Editing a nanobody against a response regulatory domain

The target was a response regulatory domain-containing protein from Alphaproteobacteria.

Target sequence: MDRLLSSSPPYALVVEGHVLVRMDAVAILEDAGFRVLDVVTGDEAMHLLDQHGREFALLFIAVGLSGQHDGFALARKAASEHPHIGILVASGHHTPAPGDLPDTACFIEKPFSAGVVHDHLRRILPDDRKPEALKSGSSPLRGL

Starting nanobody, numbered sequentially along the chain: EVQLVESGGGLVQAGGSLRLSCVASGIGANIDAMAWYRQPPGNERDWVATIIGRSTGYADSVKGRFTVSRDNAKNTLYLQMNSLEPEDTATYYCWDIGSRIWGQGTLVTVSS

Predicted starting complex, target first:
């Protein structure tokens, strides 16, 4: 019997050029219950969002991407064109200046932990766009 | 490991139709986030179509003529190609977005 298969786990898109950081972000988001796609450049990310933006609940962006869209520019464009997507921006070297991030985006510093990421996700995503493990009333994830 | 095998290519007259298949197999194989690309002779690979979940997207050059779909029971991705033109001549590849695996390709030749 098809119980709730129409409510498959939500997609997250990770945009990060550095392979080890990208794999870490992917693992953290998969542990939270997302189906995760990852790309290396802002241009690749924008292509997927332009064609498939409604499938994504979360965009996880590293600052300092190469190509037509840097991480801040990508966050601003995504917020404008896909307001349903939660946006989390991560950087190790760059604190956002006023106007760099859309008002609805959340910033975190590298290095980041699964707990910190999951806590931000619970705050920025509405329950109907969260994977089951992050929803209100769920048990805390490992390490909390 | 994931493996992708395309089939259904061949020689077809302009204006004709052809249906390509891409069967995914191996541990972790699924067809939820997939794409079709094509490589015309002597050129780079060009994006053709993408399917992620229930969402589909198409290159402008094929929109209205090509349809991407999947059969989850058979773990198979399809590309229905209608109103074929000589410019559609290429080797067609399926691409698994999540695992970053290419198929081996299937040749489509459209004669005038």
């Amino acid at each position: 019997m098809d119980r709730l298969l129409s409510s498959s786990p939500p997609y997250a898109l990770v945009v990060e050029g550095h392979v080890l950081v990208r794999m870490d972000a992917v693992a953290i988001l998969e542990d939270a219950g997302f189906r995760v796609l990852d790309v290396v450049t802002g241009d690749e990310a924008m292509h997927l969002l332009d064609q498939h933006g409604r499938e994504f609940a979360l965009l996880f962006i590293a600052v300092g991407l190469s190509g037509q869209h840097d991480g801040f520019a990508l966050a601003r464009k995504a917020a404008s064109e896909h307001p349903h997507i939660g946006i989390l921006v991560a950087s190790g070297h760059h604190t956002p200046a006023p106007g760099d991030l859309p008002d609805t985006a959340c910033f975190i510093e590298k290095p980041f932990s699964a707990g910190v990421v999951h806590d931000h996700l619970r705050r920025i995503l509405p329950d109907d766009r969260k994977p089951e493990a992050l929803k209100s009333g769920s048990s805390p994830l490992r390490g909390l | 490991e994931v493996q992708l095998v395309e089939s259904g290519g061949g020689l077809v007259q302009a204006g004709g139709s052809l249906r390509l298949s891409c069967v995914a197999s191996g541990i972790g194989a699924n067809i939820d986030a997939m794409a079709w690309y094509r490589q015309p002779p002597g050129n780079e690979r060009d994006w053709v179509a993408t399917i992620i979940g229930r969402s589909t997207g198409y290159a402008d050059s094929v929109k209205g003529r090509f349809t991407v779909s999947r059969d989850n029971a058979k773990n198979t991705l399809y590309l229905q190609m209608n109103s074929l033109e000589p410019e559609d001549t290429a080797t067609y590849y399926c691409w698994d977005i999540g695992s970053r695996i290419w198929g081996q390709g299937t040749l489509v030749t459209v004669s005038s």

All structures and effects on binding were computed with a model rather than measured.

The first candidate carried G98→Q in CDR3, and predicted affinity increased. The glycine had only grazed the target's L37, whereas glutamine packed against it, probably supplying contact surface that glycine lacked. The edit was kept.

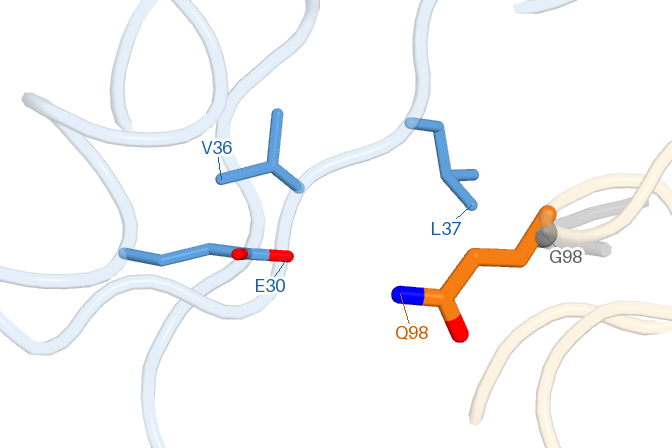
G98→Q beside the target's E30, V36 and L37, with the old side chain in gray, the new one in orange and target residues in blue. In every panel, a dashed line is a polar contact in that particular model; some don't hold up in repeat predictions, and the text doesn't count them.

Combining D32→Y in CDR1 with G57→L in CDR2 was computed to be highly unfavorable. The aspartate had hydrogen-bonded to the target's Y11 and formed a salt bridge with its R35, while the glycine lay just against its Q51 and H52. The model could not place this candidate reliably, so lost charge and added bulk were only possible explanations. Both edits were dropped.

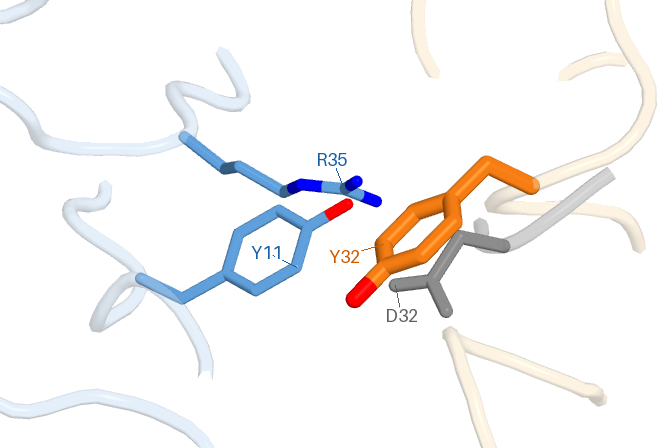
D32→Y with the target's Y11 and R35.

The CDR2 pair I51→V and S55→N scored far below the best design so far and was discarded. Binder position 51 hardly met the target in either form. Asparagine retained serine's hydrogen bonding to the target's H52 and its packing on H52 and E55, but lost the bond to the Q51 backbone. The binder's T50 gained a backbone hydrogen bond to H52. These modest shifts did not readily explain so large a drop.

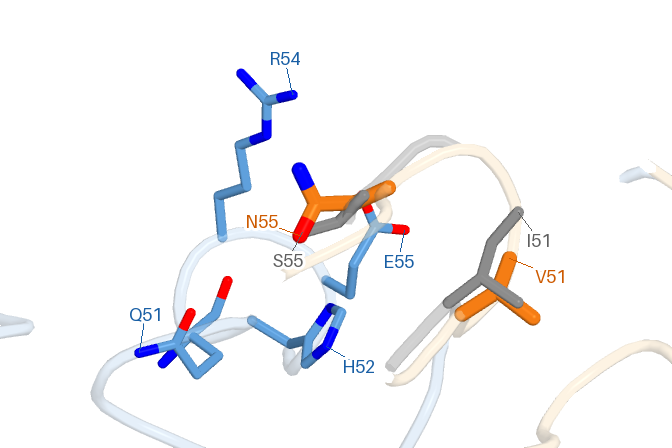
S55→N and I51→V with the target's Q51, H52, R54 and E55.

G53→S together with S55→M was predicted to weaken binding greatly, and neither was kept. No dependable binding arrangement emerged. Methionine lacks the hydroxyl that serine offered the target's Q51 and H52, and a side chain at binder position 53 might have crowded the target's Y11 and E55, but the effects could not be separated.

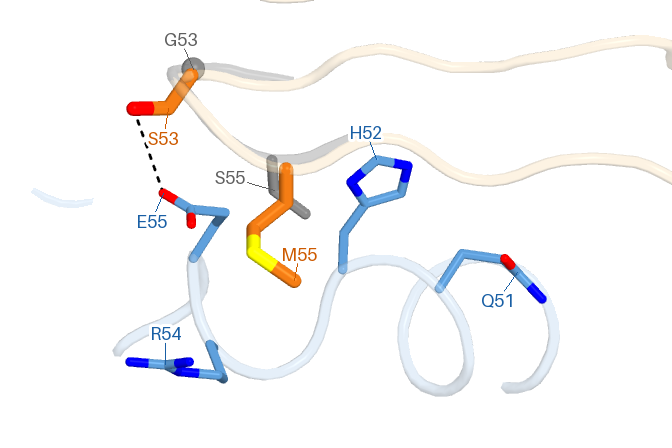
S55→M and G53→S with the target's Q51, H52, R54 and E55.

With I97→L in CDR3, predicted affinity rose. Both isomers packed on the target's L37, but the binder's R100 no longer sat near the like-charged R22 of the target. Leucine's different branching may have suited the hydrophobic contact and let the loop settle with less repulsion. It joined Q98 in the best design so far.

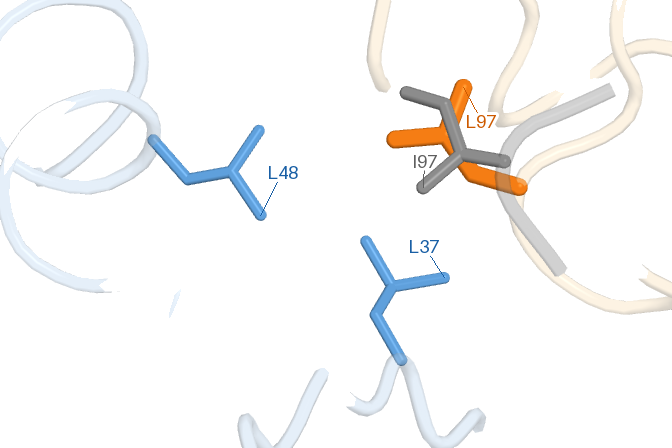
I97→L with the target's L37 and L48.

S55→F was expected to reduce affinity sharply. In the best design so far, serine hydrogen-bonded to the target's H52 and Q51 backbone, and through its own backbone to E55. Phenylalanine made none of these bonds and merely packed on the target's R54 and E55, suggesting that a large nonpolar ring was a poor substitute for a small polar group. Serine stayed.

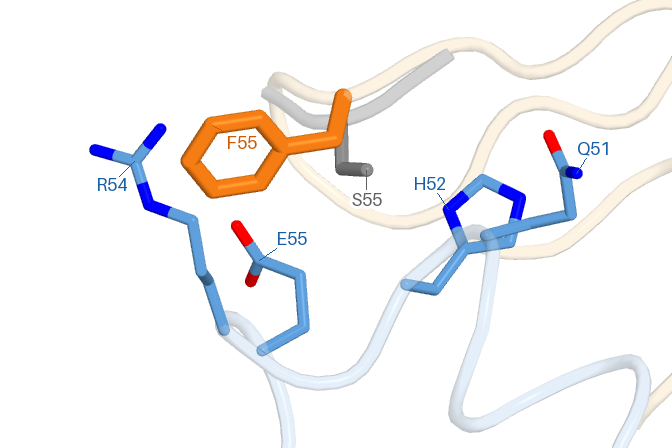
S55→F with the target's Q51, H52, R54 and E55.

A candidate with G53→E and the reversion L97→I scored below the best design so far and was set aside. Where glycine had made little contact, glutamate packed on the target's Y11 and E55 and formed a salt bridge with R35, while the binder's D32 lost its hydrogen bond to Y11. Isoleucine still packed on the target's L37. Glutamate may have competed with D32, although undoing the earlier leucine gain could also explain the decline.

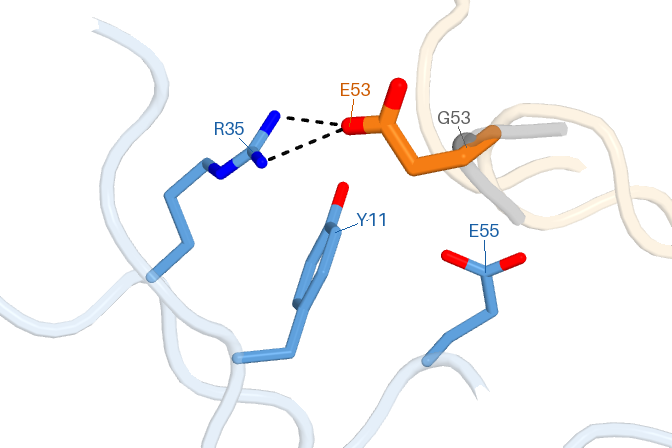
G53→E with the target's Y11, R35 and E55.

Predicted affinity decreased with D32→T, so aspartate was retained. Threonine preserved the hydrogen bond to the target's Y11 but gave up the salt bridge with R35, and neither it nor the binder's A33 packed on Y11 any longer. Hydrogen bonding alone apparently could not replace a negative charge facing the arginine.

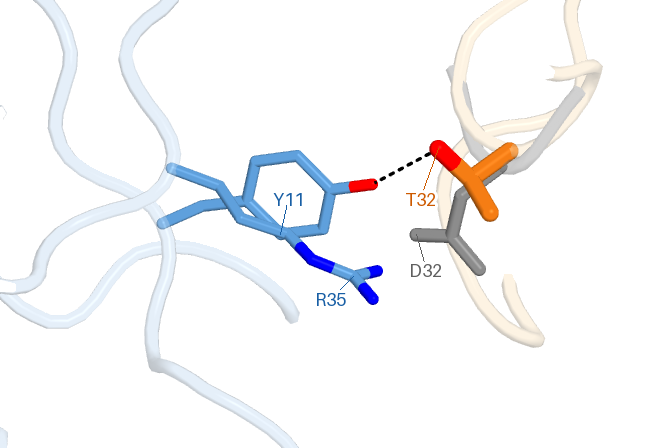
D32→T with the target's Y11 and R35.

The edit S55→R was computed to be strongly unfavorable and was rejected. Arginine formed a salt bridge with the target's E55, but brought positive charge close to the target's R54 and lost serine's hydrogen bonds. As with phenylalanine, contact with the target's H52 disappeared, suggesting that a large side chain could not occupy serine's niche.

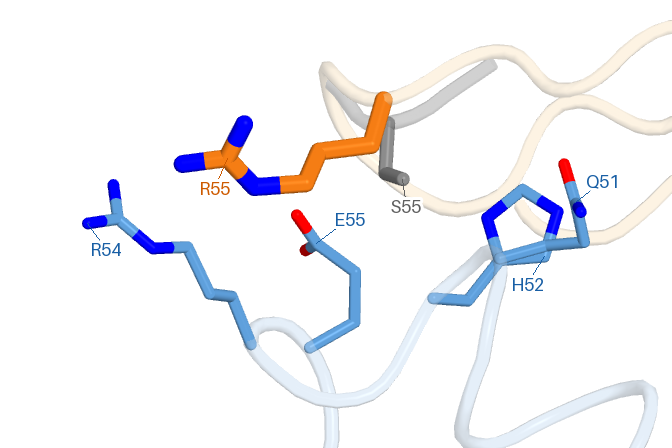
S55→R with the target's Q51, H52, R54 and E55.

Pairing T50→V with S55→N scored far below the best design so far, and both were abandoned. The original threonine and serine had each contacted the target's H52, and this candidate had no trustworthy modelled position. Asparagine had now appeared in two poor candidates, which cast suspicion on it, though it was never tested alone.

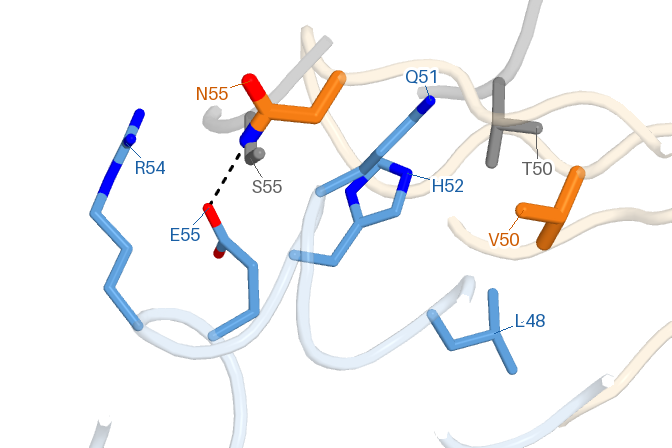
S55→N and T50→V with the target's L48, Q51, H52, R54 and E55.

I52→Q in CDR2 was predicted to weaken binding severely. Isoleucine had packed against the target's Y11, H52 and E55, whereas the glutamine variant could not be placed with confidence. A branched hydrophobic side chain probably fitted between the aromatic rings better than a flexible polar one. Isoleucine remained.

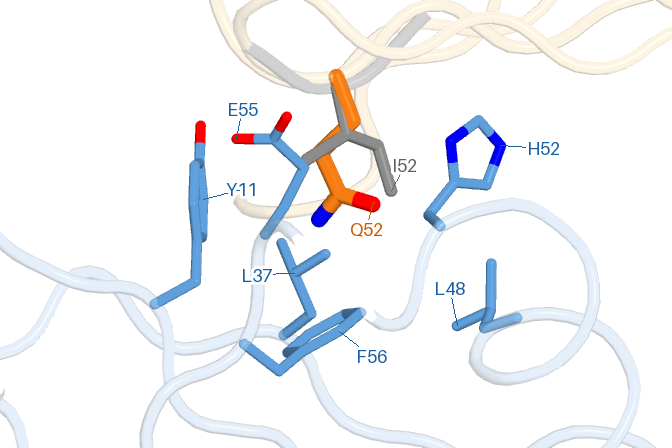
I52→Q, overlaid on the earlier design's pose, with the target's Y11, L37, L48, H52, E55 and F56.

For G57→K, predicted affinity fell steeply. Lysine packed on the target's Q51 and H52, which glycine had only brushed, but the binder's framework W47 lost its packing on H47 and Q51, and its A33 left Y11. The added bulk may have pushed the binder out of position, a reading consistent with the earlier candidate containing leucine here. Glycine was kept.

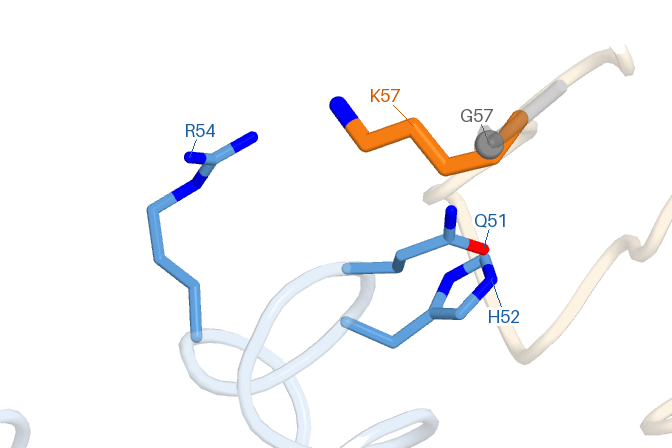
G57→K with the target's Q51, H52 and R54.

The binder edit R54→K left predicted affinity essentially unchanged and was not adopted. Both positively charged residues made only glancing contact with the target's E55, so there was probably little to gain or lose.

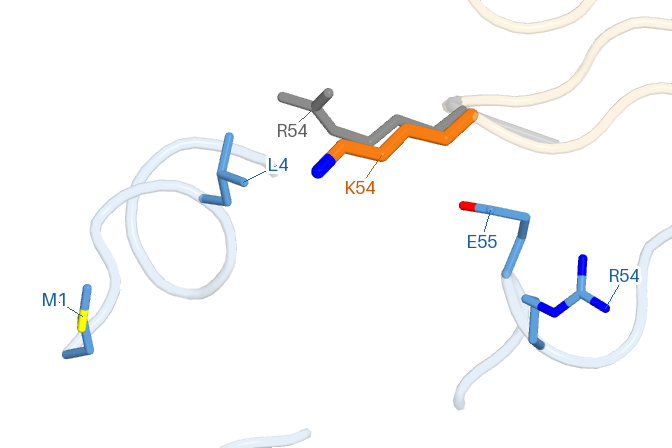
The binder's R54→K with the target's M1, L4, R54 and E55.

S55→T with S99→K in CDR3 was expected to enhance affinity. Threonine lost the bond to the target's Q51 backbone but kept that to H52, added a side-chain hydrogen bond to E55 and extended its packing to the target's R54. The binder's R54 gained a backbone hydrogen bond to E55, while its W47 stopped packing on Q51. Binder position 99 had no persistent target contact before or after. Threonine, which keeps the hydroxyl and adds only a methyl group, was thus the likelier contributor, but it was not tested alone. Both edits were carried forward.

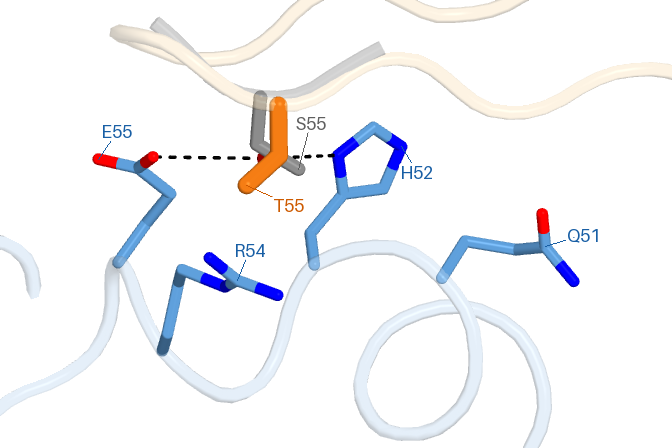
S55→T with the target's Q51, H52, R54 and E55.

The binder edits R54→E and R100→K together scored about level with the best design so far and were not taken up. Glutamate kept the backbone hydrogen bond to the target's E55, which may explain why reversing the charge was tolerated. Lysine preserved the salt bridge with the target's D38 and added a hydrogen bond to its backbone. The binder's W47 regained packing on Q51, while its D32 lost the hydrogen bond to Y11 and its A33 the packing there, so gains and losses may have cancelled.

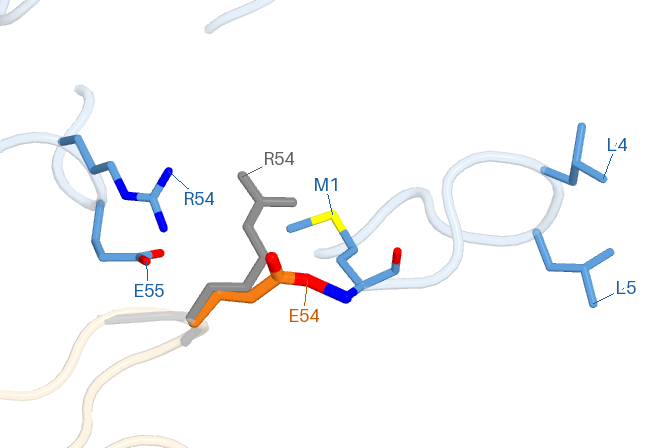
The binder's R54→E with the target's M1, L4, L5, R54 and E55.

The best design overall carried S55→T, I97→L, G98→Q and S99→K. It scored far above the starting nanobody, and its interface was predicted with confidence.

Final sequence: EVQLVESGGGLVQAGGSLRLSCVASGIGANIDAMAWYRQPPGNERDWVATIIGRTTGYADSVKGRFTVSRDNAKNTLYLQMNSLEPEDTATYYCWDLQKRIWGQGTLVTVSS

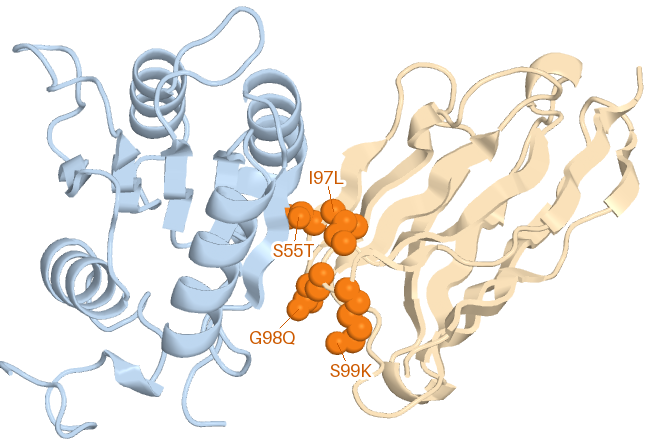
The final complex, with the target in pale blue, the binder in pale orange and side chains that differ from the start as orange spheres.

The predictions favor a binder that covers the target's L37 with leucine at 97 and glutamine at 98, supported by A33, and packs a hydrophobic I52 against the target's Y11, H52 and E55. They favor complementary charges, with aspartate at 32 facing the target's R35 and arginine or possibly lysine at 100 facing its D38. Binder position 55 appears to need a small hydroxyl-bearing side chain that bonds to the target's H52, with threonine present in the best design. The binder's T50 and W47 add packing on the target's H52 and H47, while its position 54 seems tolerant of either charge. The predictions argue against large side chains at binder positions 55 and 57, a polar replacement for I52 and removal of the charge at 32, and new contacts did not appear to pay when they displaced existing ones.